# Nanobody swaps against a polyhydroxyalkanoic acid system protein

A helical leucine, flanked by a serine and a methionine, marked the site where a nanobody was modelled on a polyhydroxyalkanoic acid system protein from Acidobacteriota. All structures were computed, and each swap's effect was inferred from the predicted interface rather than measured.

Target sequence: MRGATGTGPVVGLRRMSTLTIEVPTIKGMDDLRETLDAALHEEFPGGMLKWRWEGDVIELWGPGAKGRILREEGQLVGRADLGPPASLMRPVIEKKMTRVLQKVAV

Starting nanobody: QVQLQESGGGLVQAGGSLRLSCVASGRTISDDVVVWFRQAPGKERKFVAAINRRRTEYAESVKGRFTISRDNAKNTVHLQMNSLKPEDTAVYYCHSVDEDGYGNYWGKGTQVTVSS

Predicted complex (target, then binder):
């Protein structure tokens, strides 16, 4: 059993599927606000993903998912913790969120 | 046109069983992540069970009582619900997301009512 290289059992704190996406951008947060809501609605229709602006950070949540999007110098960053059912969808969520961040960063 | 159609809901006494089906047309869902959600009146939609190509997951409140399964030959996902409780009363929705994340599909829901 090869559990020593990043395959250990998942224990408390919901750390079994941590997702981080970083996309370079020179845009200020005001520019990102205008398009980020639209891109999230386009990519996650149907109301399963919710979000709320907290200053310059978006807090996001959905079934089995909790995360945030924020601007760090030079980058737009999405971070999330994924449990079921979101953890079963990790590749899909990563693709969708990457498309959102890339679209708004242009 | 892609459609998901749930069936198998109804009224059942506590302790009883129901088997829900979600049949897809217009696309093959064998590689999709398929999720059952339920929504009680006035409540948010909650996760029940999910299946992808390799694994299943369950909400804690249904583990040991519900079983999700896939019949790829019939393009169908099932939810076997045993030992039903009044708290399982809800509209049950089938949700399918394609492997590339471009398609999101929802059924119209099927009502499950569990009486004491």
């Amino acid at each position: 059993m090869r559990g020593a290289t990043g395959t250990g059992p998942v224990v408390g704190l919901r750390r079994m599927s941590t997702l981080t996406i970083e996309v370079p951008t020179i845009k200020g947060m005001d520019d990102l606000r205008e398009t980020l809501d639209a891109a999230l609605h386009e990519e996650f229709p149907g109301g399963m993903l919710k979000w709320r602006w907290e200053g310059d950070v978006i807090e996001l949540w959905g079934p089995g998912a909790k995360g945030r999007i924020l601007r760090e110098e030079g980058q737009l960053v999405g971070r999330a913790d994924l449990g079921p059912p979101a953890s079963l969808m990790r590749p899909v969520i990563e693709k969708k969120m990457t498309r959102v961040l890339q679209k708004v960063a242009v | 046109q892609v459609q998901l159609q749930e069936s198998g809901g109804g009224l059942v006494q506590a302790g009883g069983s129901l088997r829900l089906s979600c049949v897809a047309s217009g696309r093959t869902i064998s590689d999709d992540v398929v999720v059952w959600f339920r929504q009680a009146p006035g409540k948010e939609r909650k996760f029940v069970a999910a299946i992808n190509r390799r694994r299943t997951e369950y909400a804690e409140s249904v583990k040991g009582r519900f079983t999700i399964s896939r019949d790829n030959a019939k393009n169908t996902v099932h939810l076997q619900m045993n030992s039903l409780k009044p708290e399982d009363t809800a509209v049950y929705y089938c949700h399918s997301v394609d492997e590339d994340g471009y398609g999101n599909y929802w059924g119209k829901g099927t009502q499950v009512t569990v009486s004491s």

Numbering ran sequentially along each chain, without an antibody scheme. That leucine, target L88, initially lay against binder V33 in CDR1 and N52 and E57 in CDR2. The framework met target M48, P63, P84 and P85, while CDR3 made largely polar contacts with target K95, K96 and R99.

## G101->Y

The first candidate, G101->Y in CDR3, ranked about level with the start. Tyrosine reached target P91 and V92 and kept a backbone hydrogen bond to K96. The bond to target R99 disappeared, as did binder D100's salt bridge with target K95, so gains and losses may have cancelled.

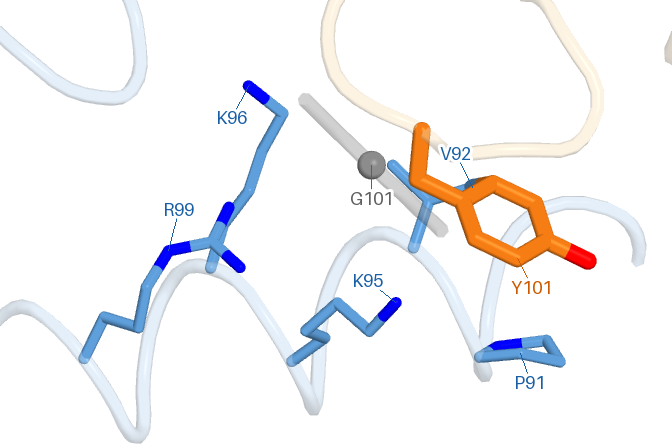
G101->Y, with the old residue gray, the new one orange, and target P91, V92, K95, K96 and R99 blue. Dashes in these pictures mark polar contacts in a single prediction; a bond that most other predictions lack is treated as absent in the text.

## E99->I

Predicted affinity increased with E99->I in CDR3, and the swap was kept. Glutamate had made a backbone hydrogen bond to target K95, whereas isoleucine only grazed V92. The benefit may have been indirect, since binder R55 now rested on target L88 and binder V97 on target M89.

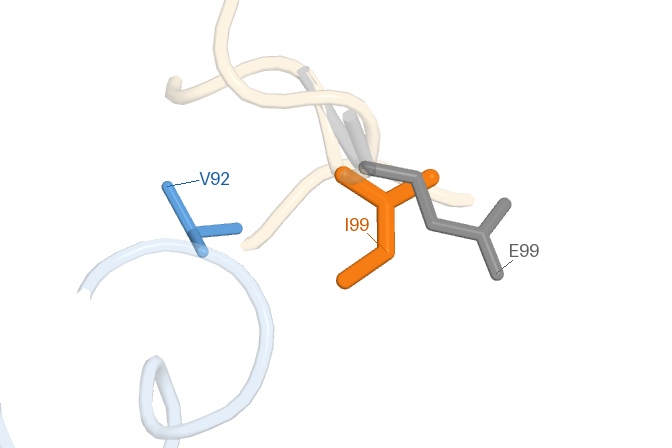
E99->I beside target V92.

## A50->W

The CDR2 swap A50->W ranked far lower than the best design so far. Alanine had lightly touched target P85 and L88, and the candidate could not be placed reliably. A bulky indole probably had too little room there.

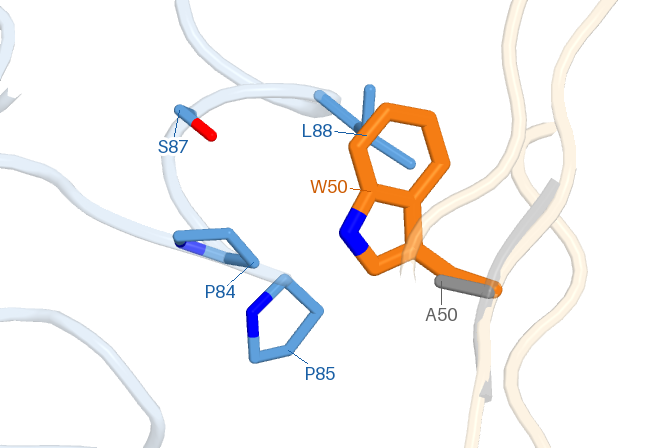
A50->W laid onto the earlier pose, with target P84, P85, S87 and L88.

## D100->T

Swapping D100->T in CDR3 left the ranking essentially unchanged. The salt bridge to target K95 gave way to marginal contact with V92, and binder V97 came off that valine. A new hydrogen bond and packing between binder Y102 and target E43 may have compensated.

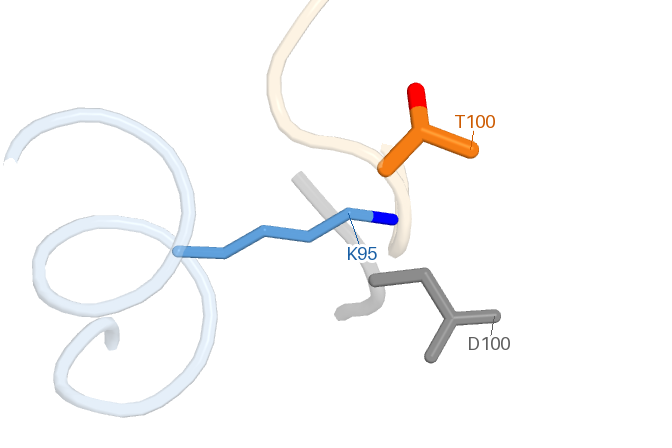
D100->T beside target K95.

## Y102->R

The candidate with Y102->R in CDR3 was predicted to bind worse. Tyrosine had only brushed target R99, but arginine lay against it, plausibly causing repulsion between positive charges. Binder V97 also left target M89, although binder D100 gained a backbone hydrogen bond to target R99.

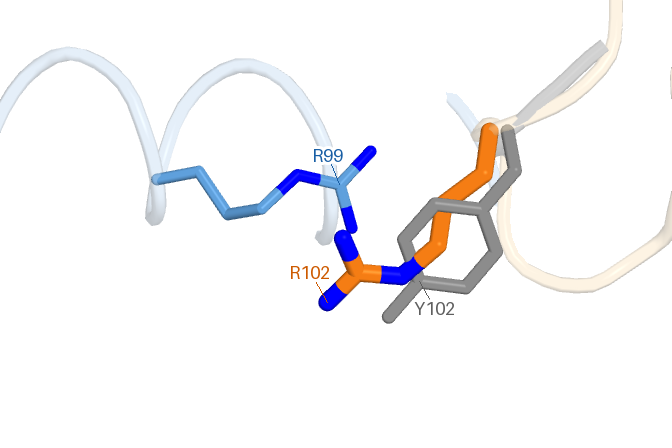
Y102->R beside target R99.

## N52->E and D98->G

Together, N52->E in CDR2 and D98->G in CDR3 ranked lower. Asparagine had packed against target L88 and hydrogen-bonded to its backbone, while glutamate hardly reached it. Binder position 98 skimmed target V92 either way, and binder D100 gained a backbone hydrogen bond to target K95. A charge beside leucine or a looser loop could have been responsible.

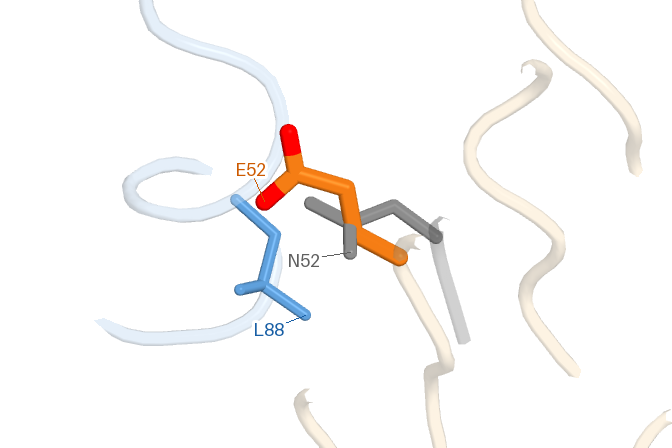
N52->E beside target L88.

## G101->M

With G101->M in CDR3, the candidate ranked higher and became the best design so far. Glycine had offered backbone hydrogen bonds to target K96 and R99. Methionine instead nestled among target F44, M89, V92, I93 and K96, suggesting that its flexible, nonpolar chain suited a hydrophobic pocket that tyrosine had not filled.

The pose shifted, and binder V97 moved from target V92 to M48, which binder F37 and W106 released. Binder D100 gained a backbone hydrogen bond to target K96, and binder Y102 hydrogen-bonded to target E43.

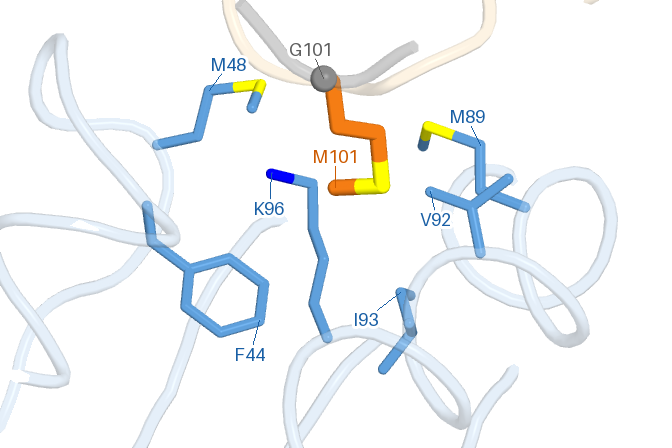
G101->M, with the old binder laid onto the new pose, among target F44, M48, M89, V92, I93 and K96.

## H95->R and Y102->L

Predicted affinity decreased sharply with the CDR3 pair H95->R and Y102->L. Histidine had just reached target M48, while tyrosine had hydrogen-bonded to target E43 and R99 and lain against E43, P45 and K96. Leucine's side chain cannot form hydrogen bonds, but no dependable pose emerged, and neither swap could be blamed alone.

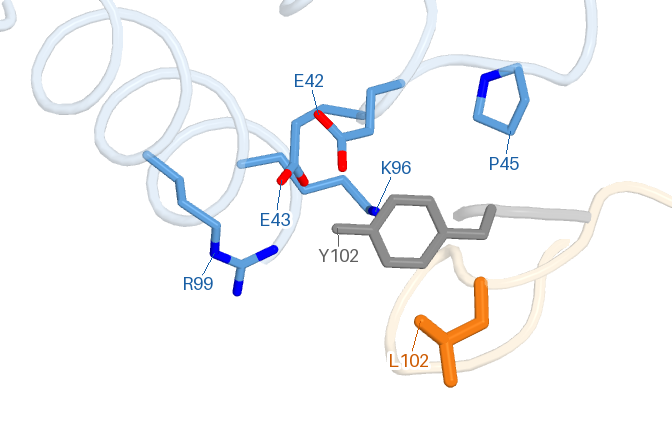
Y102->L with target E42, E43, P45, K96 and R99.

## N52->W and Y102->K

Combining N52->W in CDR2 with Y102->K in CDR3 gave a candidate that ranked worse. Tryptophan, like asparagine in this pose, scarcely met target L88, and binder V33 lost its hold there. Lysine made only glancing contact with target E42, E43, P45 and K96, so losing tyrosine's packing and hydrogen bonds may have contributed.

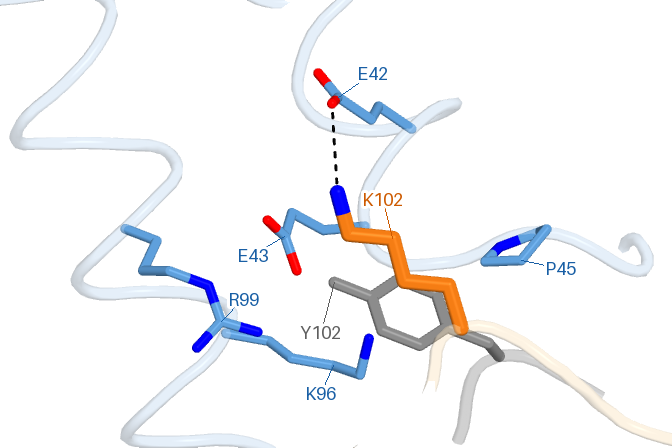
Y102->K with target E42, E43, P45, K96 and R99.

## D100->P

The CDR3 swap D100->P was predicted to bind far worse. The backbone hydrogen bond to target K96 vanished, and proline found no lasting partner. In a shifted pose, binder R55, V97 and M101 lost target L88, M48 and F44, respectively, though binder W106 regained M48. Since threonine had been tolerated earlier, proline's rigid backbone and missing amide hydrogen seemed likelier causes than the lost charge.

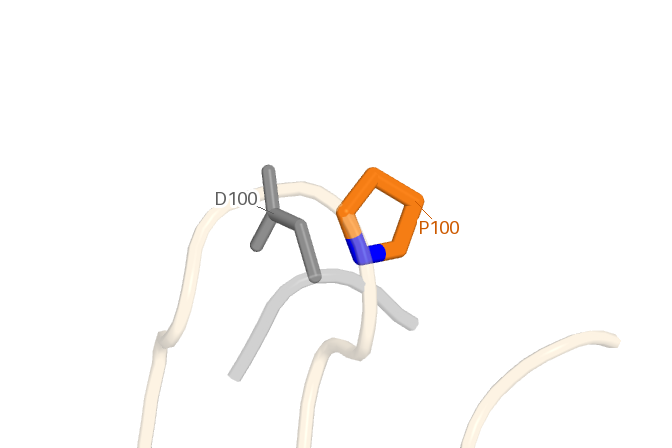
D100->P, with the old binder laid onto the new pose.

## V33->L and N52->L

Pairing V33->L in CDR1 with N52->L in CDR2 greatly increased predicted affinity, and both swaps were carried forward. Binder L33 retained valine's contacts with target L88 and M89, while L52 packed against target L88 where asparagine had merely grazed it. Binder V97 lost target M89. The leucines plausibly gave this nonpolar patch a closer fit, but their contributions were not separated.

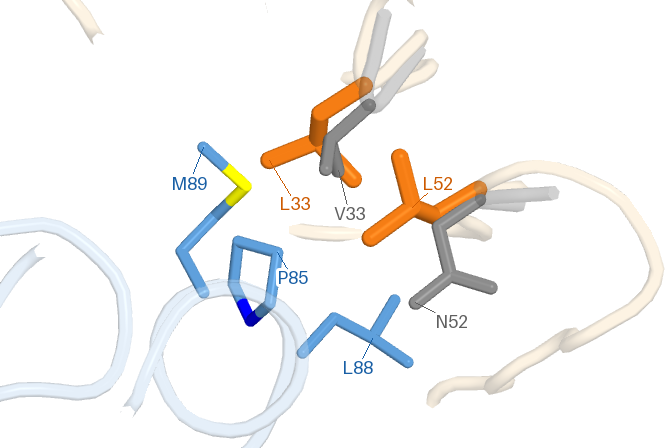
V33->L and N52->L with target P85, L88 and M89.

## L33->Y

In CDR1, L33->Y ranked far below the new best design so far. Tyrosine still met target L88 and M89, but binder L52 lost target L88 and binder H95 lost target M48. The larger ring may have disturbed packing elsewhere.

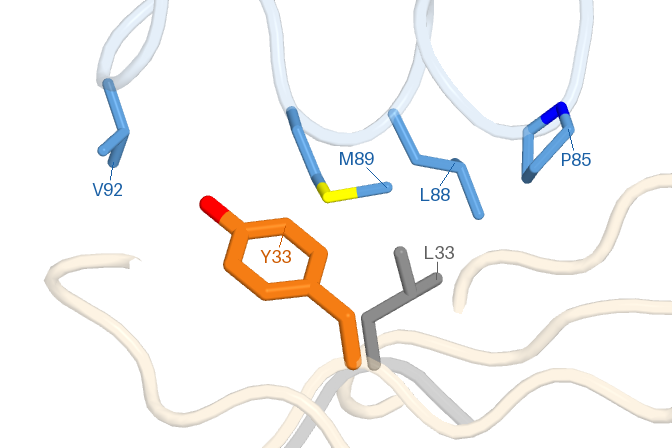
L33->Y with target P85, L88, M89 and V92.

## R53->G

The ranking held steady with R53->G in CDR2. Neither residue contacted the target consistently, which suggested that the arginine contributed little there.

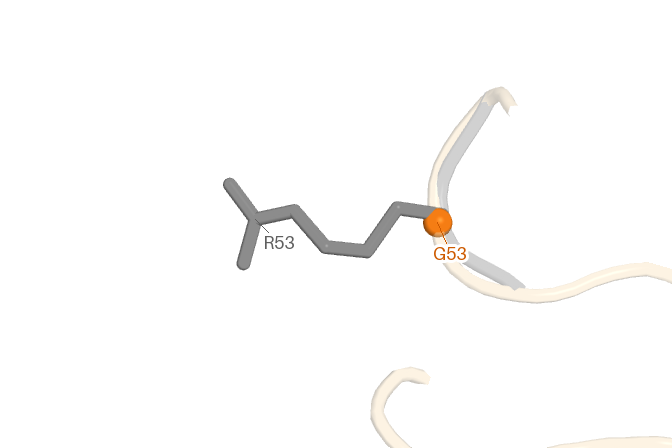
R53->G in close-up.

## R54->G

The neighbouring CDR2 swap, R54->G, made little difference to predicted affinity. This position also lacked a stable target partner before and after.

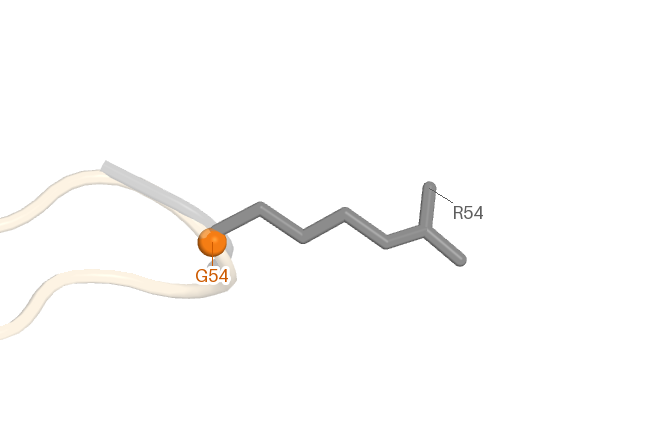
R54->G in close-up.

## D31->T

A candidate carrying D31->T in CDR1 ranked about the same. Neither residue engaged the target steadily, and binder H95 left target M48 without evident cost. Like the two arginine swaps, this one was not kept.

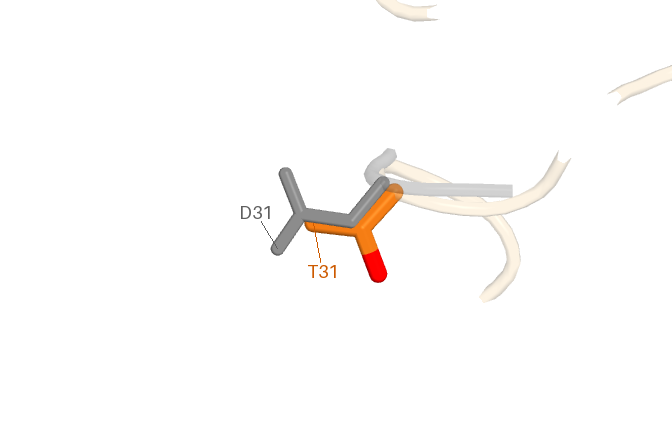
D31->T in close-up.

## M101->G and N104->D

The CDR3 pair M101->G and N104->D ranked far worse. Glycine vacated the pocket, making only a backbone hydrogen bond to target R99, while binder position 104 traded packing against target M48 for a salt bridge with K96.

As the pose moved, binder V35, F47 and H95 lost target P85, P84 and M48, respectively. Binder F37 and R45 picked up target M48, and binder V97 met target V92. The decline fitted methionine's earlier benefit, although aspartate may have shared responsibility.

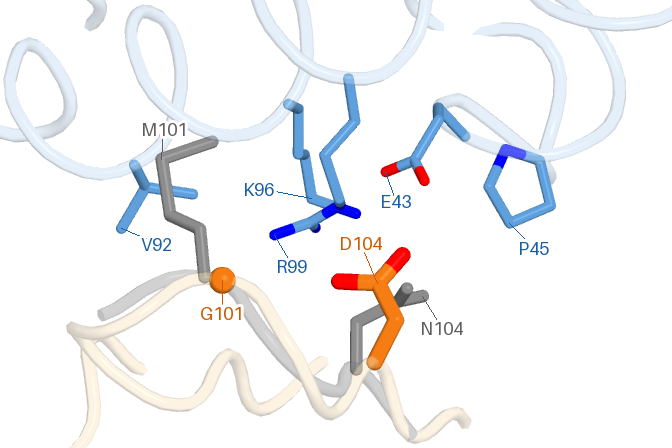
M101->G and N104->D, with the old binder laid onto the new pose, near target E43, P45, V92, K96 and R99.

## L33->W

Predicted affinity decreased with L33->W in CDR1. Tryptophan kept target L88 and M89, added P85 and A86, and hydrogen-bonded to the P85 backbone. Binder L52 also reached target M89, and binder E57 hydrogen-bonded to target S87. These added contacts did not explain the decline.

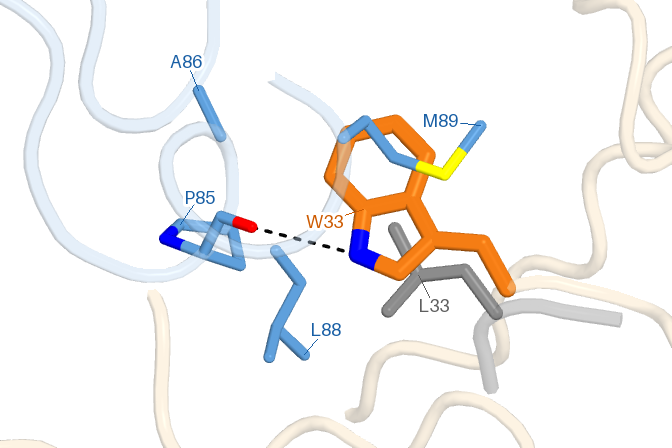
L33->W with target P85, A86, L88 and M89.

## L33->I

The CDR1 candidate L33->I was predicted to bind far worse. Both isomers lay against target L88 and M89, so the contacts offered no explanation. Branching nearer the backbone may have fitted less well.

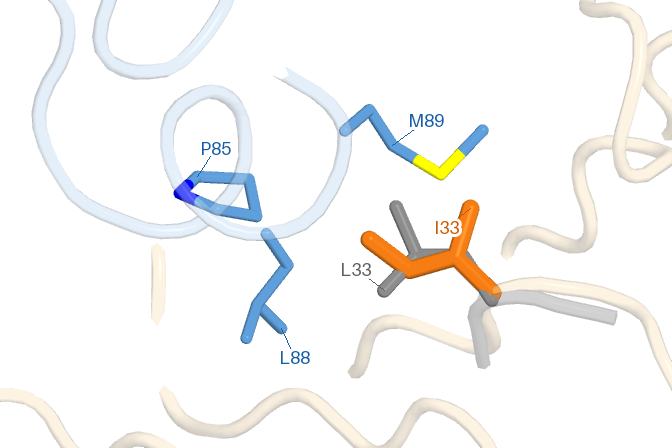
L33->I with target P85, L88 and M89.

## E99->I, G101->M, V33->L and N52->L combined

The best design overall carried these four swaps, ranked far higher than the start and had a confidently predicted interface.

Final nanobody: QVQLQESGGGLVQAGGSLRLSCVASGRTISDDLVVWFRQAPGKERKFVAAILRRRTEYAESVKGRFTISRDNAKNTVHLQMNSLKPEDTAVYYCHSVDIDMYGNYWGKGTQVTVSS

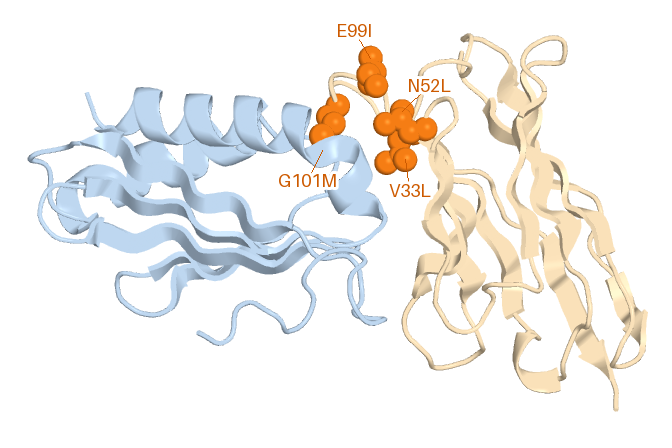
The final complex, with the target pale blue, the binder pale orange and the side chains changed from the start as orange spheres.

The predictions favored nonpolar side chains of the appropriate shape in two places. One was methionine at binder position 101, among target F44, M89, V92, I93 and K96. The other was the leucine pair at binder positions 33 and 52, over target L88 and M89. Isoleucine at binder position 99 helped despite little direct contact.

Around these, binder V35, F37 and F47 covered the target's prolines, binder R55 and E57 flanked target L88, and binder H95, V97 and N104 met target M48. Binder D100 supplied a backbone hydrogen bond to target K96, while binder positions 31, 53 and 54 tolerated the swaps tried.

On the binder, the predictions disfavored aromatics or isoleucine at 33, tryptophan at 50 and proline at 100. They also favored keeping Y102, since every candidate that replaced it, alone or alongside another swap, ranked lower.